# Nanobody design against a Rokubacteria multidrug transporter

The target was a multidrug transporter from unclassified Candidatus Rokubacteria.

Target sequence: MASILLVLTSSPASANGERALALSESLADQGHILTLCCLQDGVLLGSDRGPRESRSSLDRLLGRGARWVVLSEDLAARGLTLSSRAFPVDHAGVVALLAGAHDRVIGAL

Starting nanobody (VHH), numbered sequentially along the chain: QLQLVESGGGLVQAGGSMRLSCAASRNIDDYYMGWHRQAPGKQRELVAKIRGGSTYYADSVKGRFTISRDNTKNTVYLQMNSLKVEDTAVYYCAAFSRSTAEQYWGQGTQVTVSS

The predicted pose of the binder on its target:
């Protein structure tokens, strides 16, 4: 069991975004504790503008204890509202996650 | 480290009111502040949160509870009106820092609503 930070920058509708979610679910299946740090188009994860399957994947990940973190600036730039299940950060918060106590950092995906 | 201390809990009759306070050990201007609660045998749930002028309330408390803050006193309040027995829980103050991605919790204060 490891603490893993996944930096997601691609839209969940893209090939990269789909692969990133598949990797995330595989890591969660192995019992790892995930933090999903969504930047750029990655903030579309969980939104109504993204695929239904990506919202379902997010629901499964959150149900397994994954922490969902979003960059507020990137939400605002896309006209998206903050989900009550998401944790908002600014740029300093992204740096703090990258420098923090996670065992692995995977990204940018 | 940010420390949070709740106060104001206790026993109250159904239909009554109570105000919880959460004193922070330092400036809270840049934190998302909130109240969560945990009833016996249930998972902790978000009750209300506030940042700047924006507030959020769980459906179960909307219209009855009001979150507010006084940044000059580094204190967050939860005004609870029209209390119901199902509001019985331990209430926790929470702070989330956007700049460090850290979440801080108080020790909790018991609220018991008797019928």

All structures and outcomes here are computed predictions, not measurements, and real binding may differ.

## CDR3 and the target surface around P88

Trial 1 made the binder mutation R98Y, which was predicted to be harmful relative to the starting design. In CDR3, R98 had lain against target P88 and V89, with a main-chain hydrogen bond to the backbone of target D90. The variant could not be placed reliably on the target. A rigid ring may have fitted this spot less easily than a flexible chain.

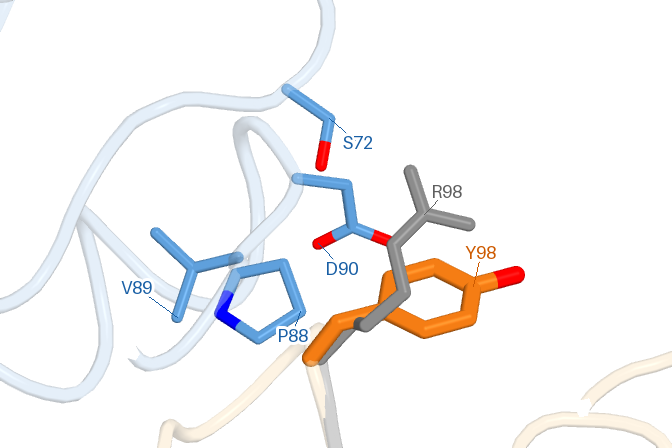
R98Y overlaid on the earlier pose, with the old side chain in gray, the new one in orange and target S72, P88, V89 and D90 in blue. Throughout, dashed lines are the polar contacts of just the one model drawn; only those that persist from model to model count as bonds in the text.

Trial 2 combined F96N, R98K and Q103G, and the predicted effect was negative. Binder F96 had covered target F87, P88 and V89, a hydrophobic stretch of strand, while Q103 had only grazed F87. No dependable binding mode emerged. Losing the ring was a plausible cause, though the three mutations could not be separated.

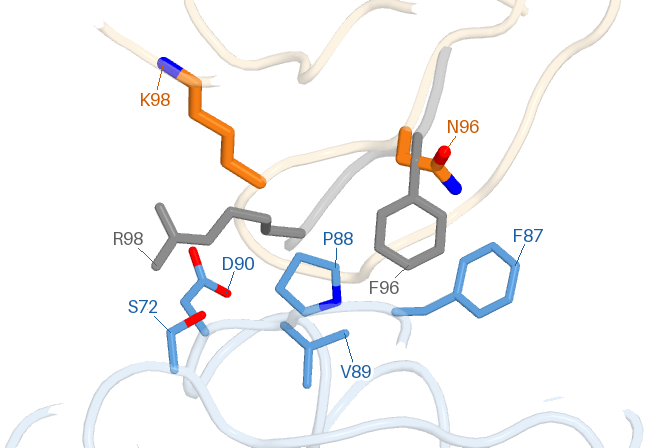
F96N and R98K superimposed on the earlier pose, beside target F87 to D90.

In trial 3, A101L was expected to reduce affinity. Binder A101 had rested against target L97, its backbone hydrogen-bonded to target R67. The variant's position was uncertain, so crowding by the larger leucine remained only a possible explanation.

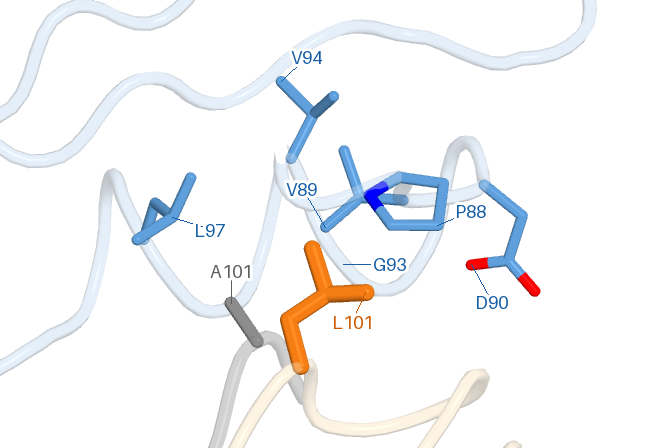
A101L laid onto the earlier pose, near target V89, G93, V94 and L97.

With F96I, in trial 4, the nanobody was predicted to bind more weakly. The contacts of F96 with target F87, P88 and V89 gave way to a poorly defined complex. Since isoleucine is also hydrophobic, the result suggested that the ring's flat shape or reach mattered.

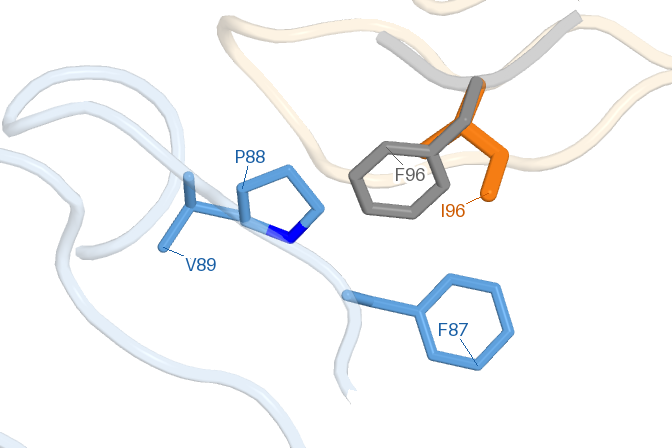
F96I overlaid on the earlier pose, facing target F87, P88 and V89.

Trial 5 introduced F96E, R98K and S99N, a set predicted to be harmful. The original residues had followed the target from F87 to D90 and on to G93, where binder S99 made a hydrogen bond between backbones. The new contacts could not be established, and no single mutation could be blamed.

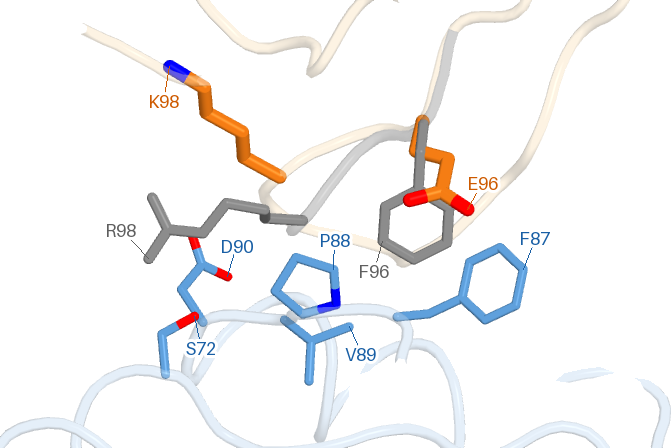
F96E and R98K on the earlier pose, with target S72 and F87 to D90.

Trial 6 tested F96E alone, and its predicted effect was negative too. With the ring gone from target F87, P88 and V89, the nanobody had no clear placement. This mutation was therefore unfavorable by itself, probably because it removed aromatic surface and offered a charge to a nonpolar patch.

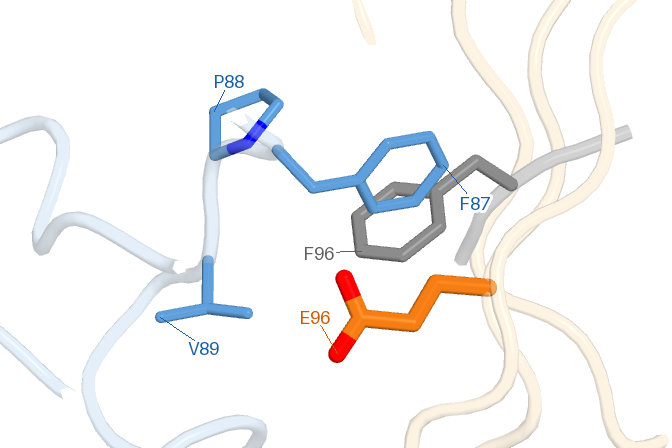
F96E beside target F87, P88 and V89.

Y32I, F96V and R98K, made together in trial 7, were expected to reduce affinity. Binder Y32, in CDR1, had shared target P88 with F96 and R98. Proline often stacks well against aromatic rings, and this variant exchanged both rings for branched side chains. That may explain the result, although no trustworthy pose was available to check it.

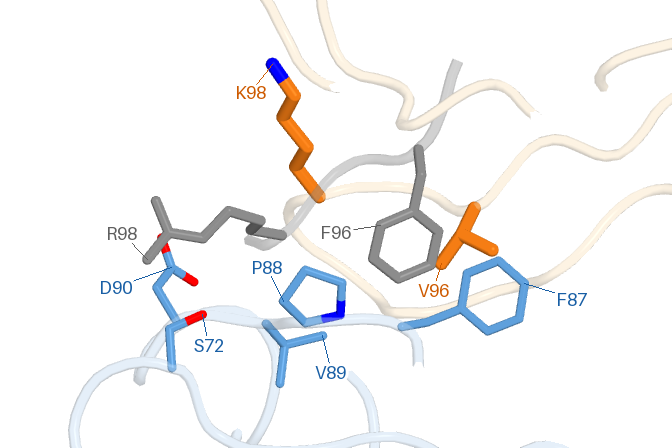
F96V and R98K near target S72 and F87 to D90.

Trial 8 made F96Y, and the nanobody was predicted to bind more tightly. Y96 kept the ring contacts with target F87 and P88, gave up the one with V89, and added a hydrogen bond to the backbone of P88. A proline carbonyl can accept a bond from a tyrosine hydroxyl, which probably helped anchor the ring. F96Y was carried forward in the new running best.

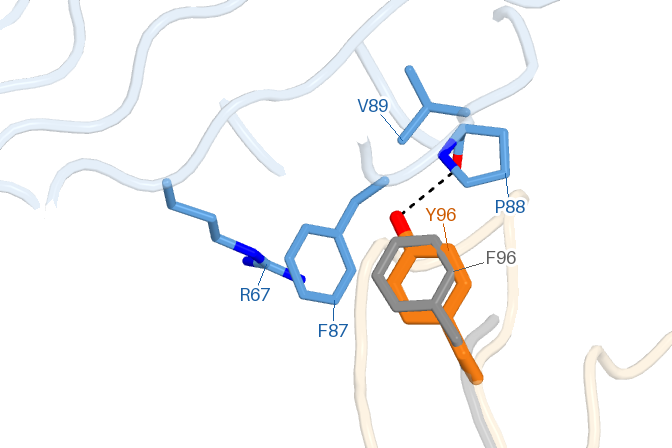
F96Y with target R67, F87, P88 and V89.

Trial 9 applied Y96R, R98S and A101S to that design, with a strongly negative predicted effect. In the running best, Y96 had engaged target F87 and P88, R98 had reached S72 and P88 to D90, and A101 had met R67 and L97. The variant found no convincing arrangement. Loss of the tyrosine was a likely contributor, but it was not isolated.

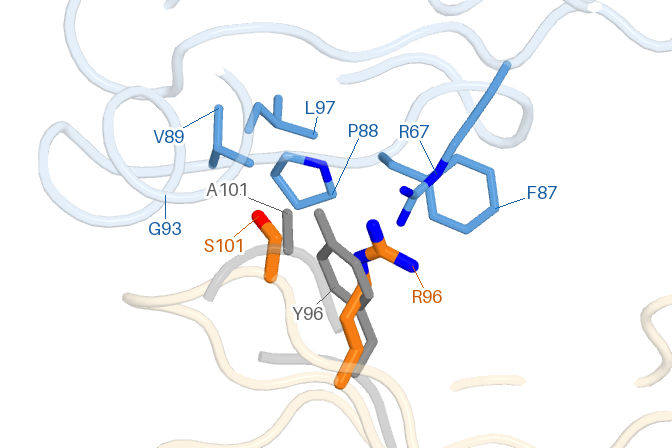
Y96R and A101S overlaid on the earlier pose, near target R67, F87, P88 and L97.

In trial 10, Y96R, S99Q and A101L were predicted to be very harmful. The old residues had contacted target F87, P88, G93, R67 and L97, whereas the new ones could not be located with confidence. Leucine at 101 had already been unfavorable alone, and removing the ring at 96 may have compounded the problem.

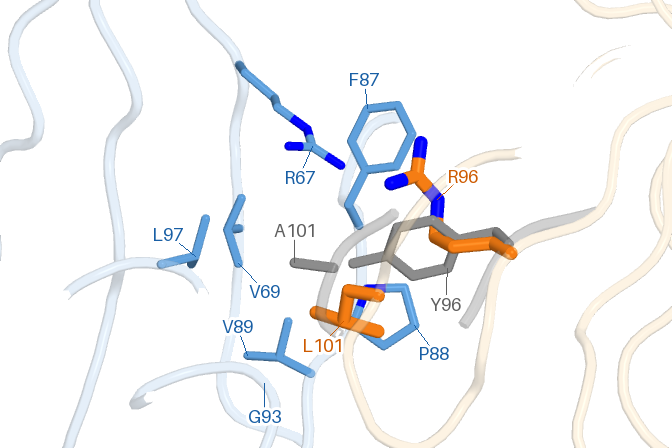
Y96R and A101L superimposed on the earlier pose, near target R67, F87, P88 and L97.

Trial 11 made R98S alone, which was expected to enhance affinity. Serine kept the contact with target V89 and the backbone hydrogen bond to D90, but lost arginine's contact with P88 and hydrogen bond to S72. The contacts did not explain the gain, though a short side chain may have been less costly to hold in place. R98S joined F96Y in the running best. Its presence in trial 9 showed how a combination can hide a useful mutation.

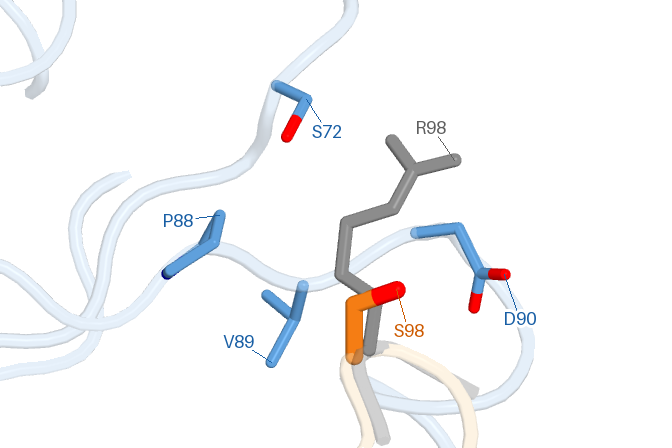
R98S beside target S72, P88, V89 and D90.

## CDR2 together with CDR3

Trial 12 combined K49Y, S98Y and Q103W, and the variant was predicted to bind far more weakly. Binder K49, in CDR2, had skimmed the target loop at L82, S83, S84 and A86. S98 had sat by target V89 and D90, and Q103 had brushed F87. The new complex was too uncertain to read. Three added aromatic residues may have been too bulky, consistent with the earlier result for tyrosine at 98.

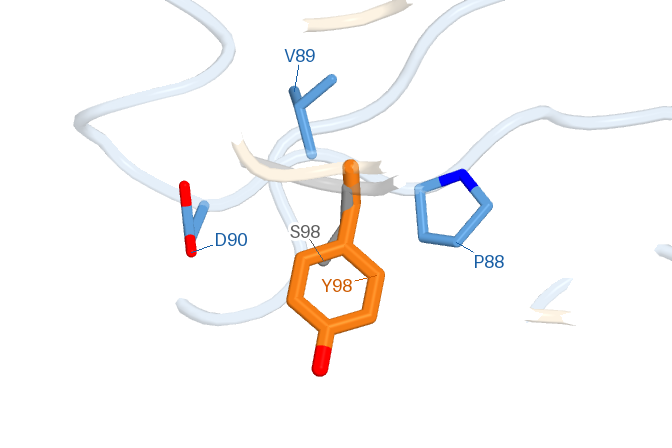
S98Y laid onto the earlier pose, next to target P88, V89 and D90.

For R51Y, Y96F and S98K in trial 13, the predicted effect was strongly negative. Position 51, in CDR2, had no stable contact before or after. F96 lay against target F87 and V89 but lacked the tyrosine's contact and hydrogen bond with P88. K98 retained the interactions with target V89 and D90 and added P88, while binder K49 settled against target S84. Given trial 8, the missing hydroxyl was the likeliest cause, though the other mutations may have contributed.

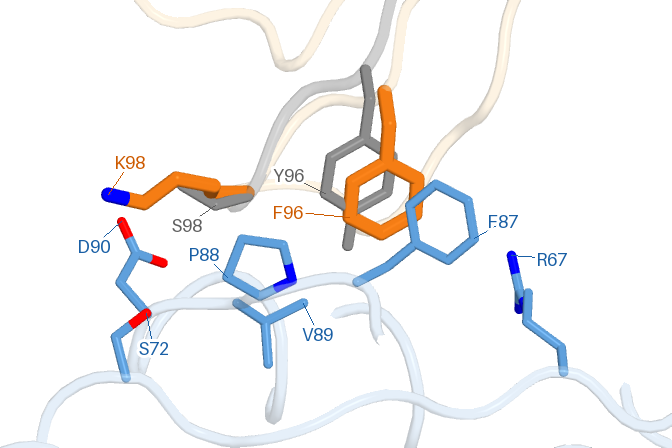
Y96F and S98K with target R67, S72 and F87 to D90.

## Around target F87 and D90

Q103Y, in trial 14, was predicted to be harmful. Glutamine had made only glancing contact with target F87, whereas tyrosine rested against it. Pairing two aromatic rings would ordinarily look attractive, so the contacts did not account for the outcome.

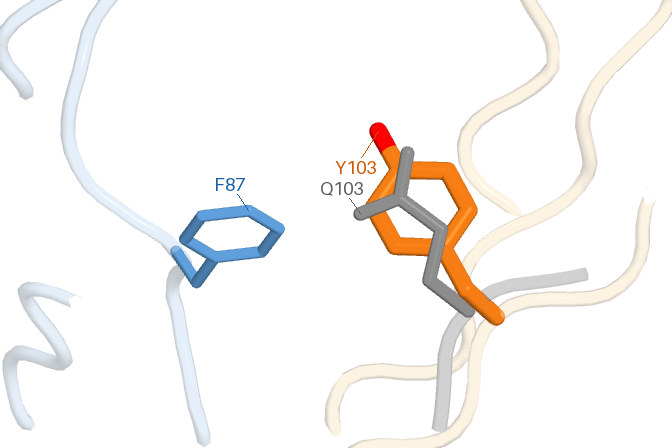
Q103Y next to target F87.

Trial 15 made Y96N, which was expected to reduce affinity. Asparagine still met target F87 but lost both the contact and the hydrogen bond with P88. Elsewhere, binder S98 gained a hydrogen bond to the P88 backbone, and binder Q43 and Q103 came against target G63 and R67, respectively. These additions apparently did not make up for a ring that could cover the strand and bond to it at once.

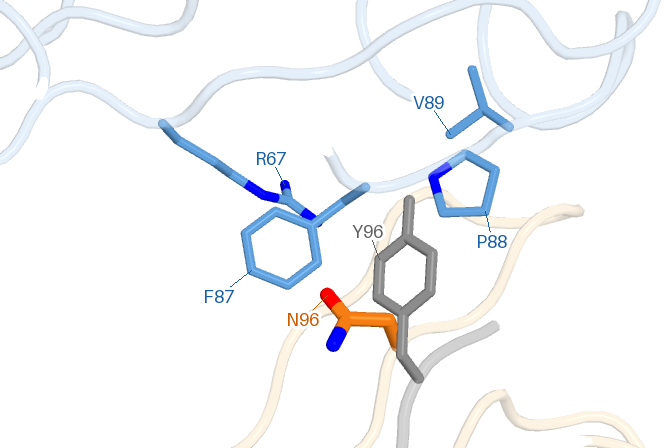
Y96N with target R67, F87, P88 and V89.

Trial 16 brought in R51Y, S99H and Q103E, which together were predicted to be helpful. Like S99 in the running best, H99 hydrogen-bonded to target D90 and, through its main chain, to the backbone of G93, but it also leaned against D90. E103 made fuller contact with target F87, binder S98 gained contact with target P88, and position 51 still had no lasting partner. Histidine offers an aspartate both a hydrogen bond donor and a broad surface, which may have helped, but no mutation could be credited alone. All three entered the running best.

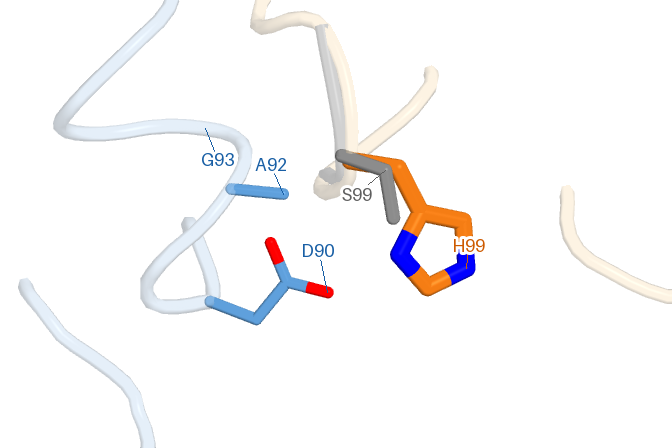
S99H beside target D90, A92 and G93.

In trial 17, E103I was predicted to be harmless, with no clear gain either. Glutamate's contact with target F87 dwindled to a light touch with isoleucine. This suggested that neither that contact nor the negative charge was essential. The running best kept E103.

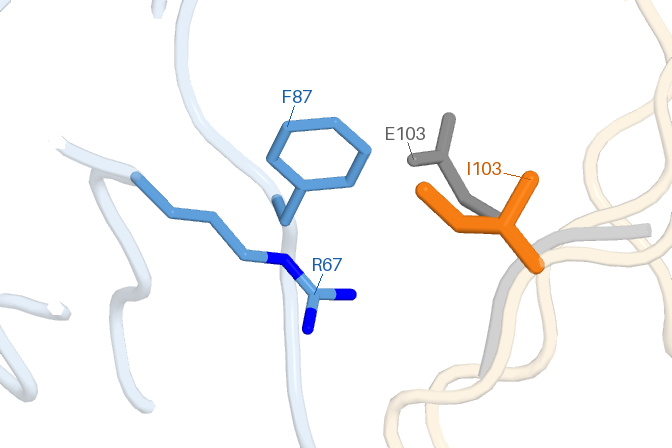
E103I near target R67 and F87.

Trial 18 made S98K, and the predicted effect was neutral. Both residues lay against target P88 and V89 and formed the same backbone hydrogen bond with D90. Lysine's acceptability here hinted that the accompanying mutations had caused the losses in trials 2, 5, 7 and 13, although those backgrounds differed. S98 was retained.

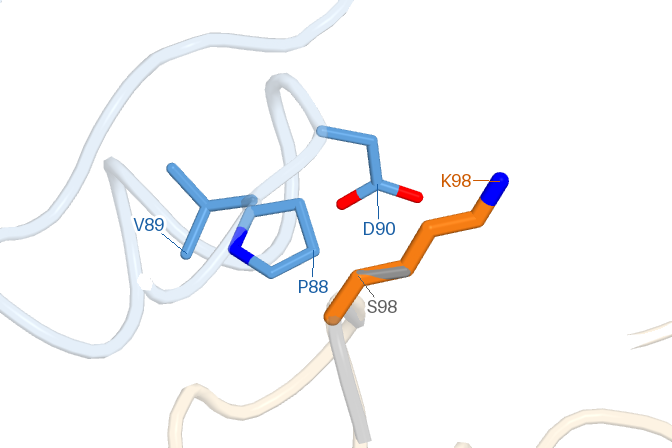
S98K alongside target P88, V89 and D90.

With H99I, in trial 19, the nanobody was predicted to bind much more weakly. Histidine had engaged target D90 and G93, while the isoleucine variant could not be positioned reliably. Isoleucine has no side-chain donor for an aspartate, and its branching close to the main chain may also have disturbed the bond to G93. The running best kept H99.

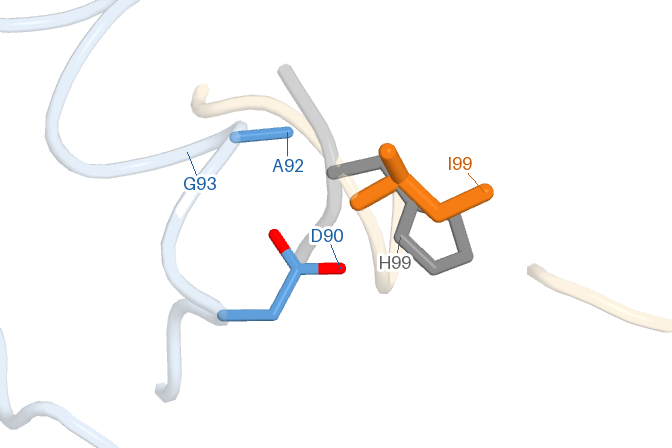
H99I overlaid on the earlier pose, by target D90, A92 and G93.

## The whole interface

The best design overall came from trial 16 and carried R51Y, F96Y, R98S, S99H and Q103E. It was predicted to be far better than the starting nanobody, with moderate confidence in the modelled interface.

Final sequence: QLQLVESGGGLVQAGGSMRLSCAASRNIDDYYMGWHRQAPGKQRELVAKIYGGSTYYADSVKGRFTISRDNTKNTVYLQMNSLKVEDTAVYYCAAYSSHTAEEYWGQGTQVTVSS

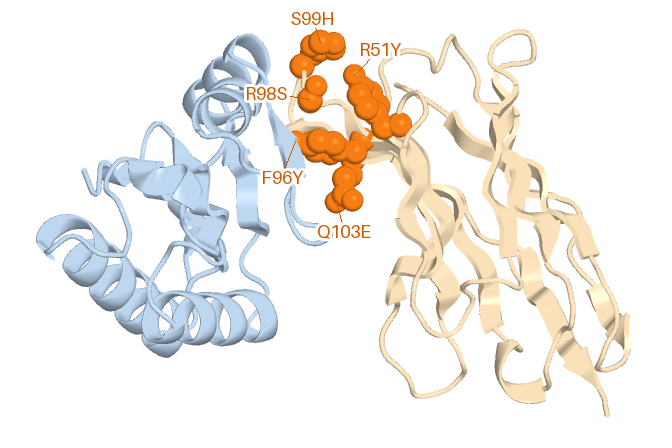
The final complex, with the target in pale blue, the binder in pale orange and side chains that differ from the start as orange spheres.

The predictions favored a binder whose CDR3 followed the target strand from F87 to V89 and continued past D90 to the helix bearing G93 and L97. Binder positions 96, 98, 99 and 101 carried this interface, the last three partly through backbone hydrogen bonds. Binder Y32 supported it at target P88, as did K49 and Y56 at target S84, though none of these was tested alone.

The clearest preference was for tyrosine at 96, with a ring for target F87 and P88 and a hydroxyl for the P88 backbone. At 98, serine was favored over arginine, and lysine did about as well as serine in the final background. Position 99 appeared to need a polar side chain able to hydrogen-bond to target D90, such as histidine or serine, and 101 was best left as a small alanine. Position 103 accepted glutamate or isoleucine, while Y51 had no demonstrated role.

The predictions disfavored nonaromatic residues at 96, tyrosine at 98 or 103, isoleucine at 99 and leucine at 101. Added hydrophobic bulk was generally unrewarded, and the preferred designs paired close contact with well-placed hydrogen bonds.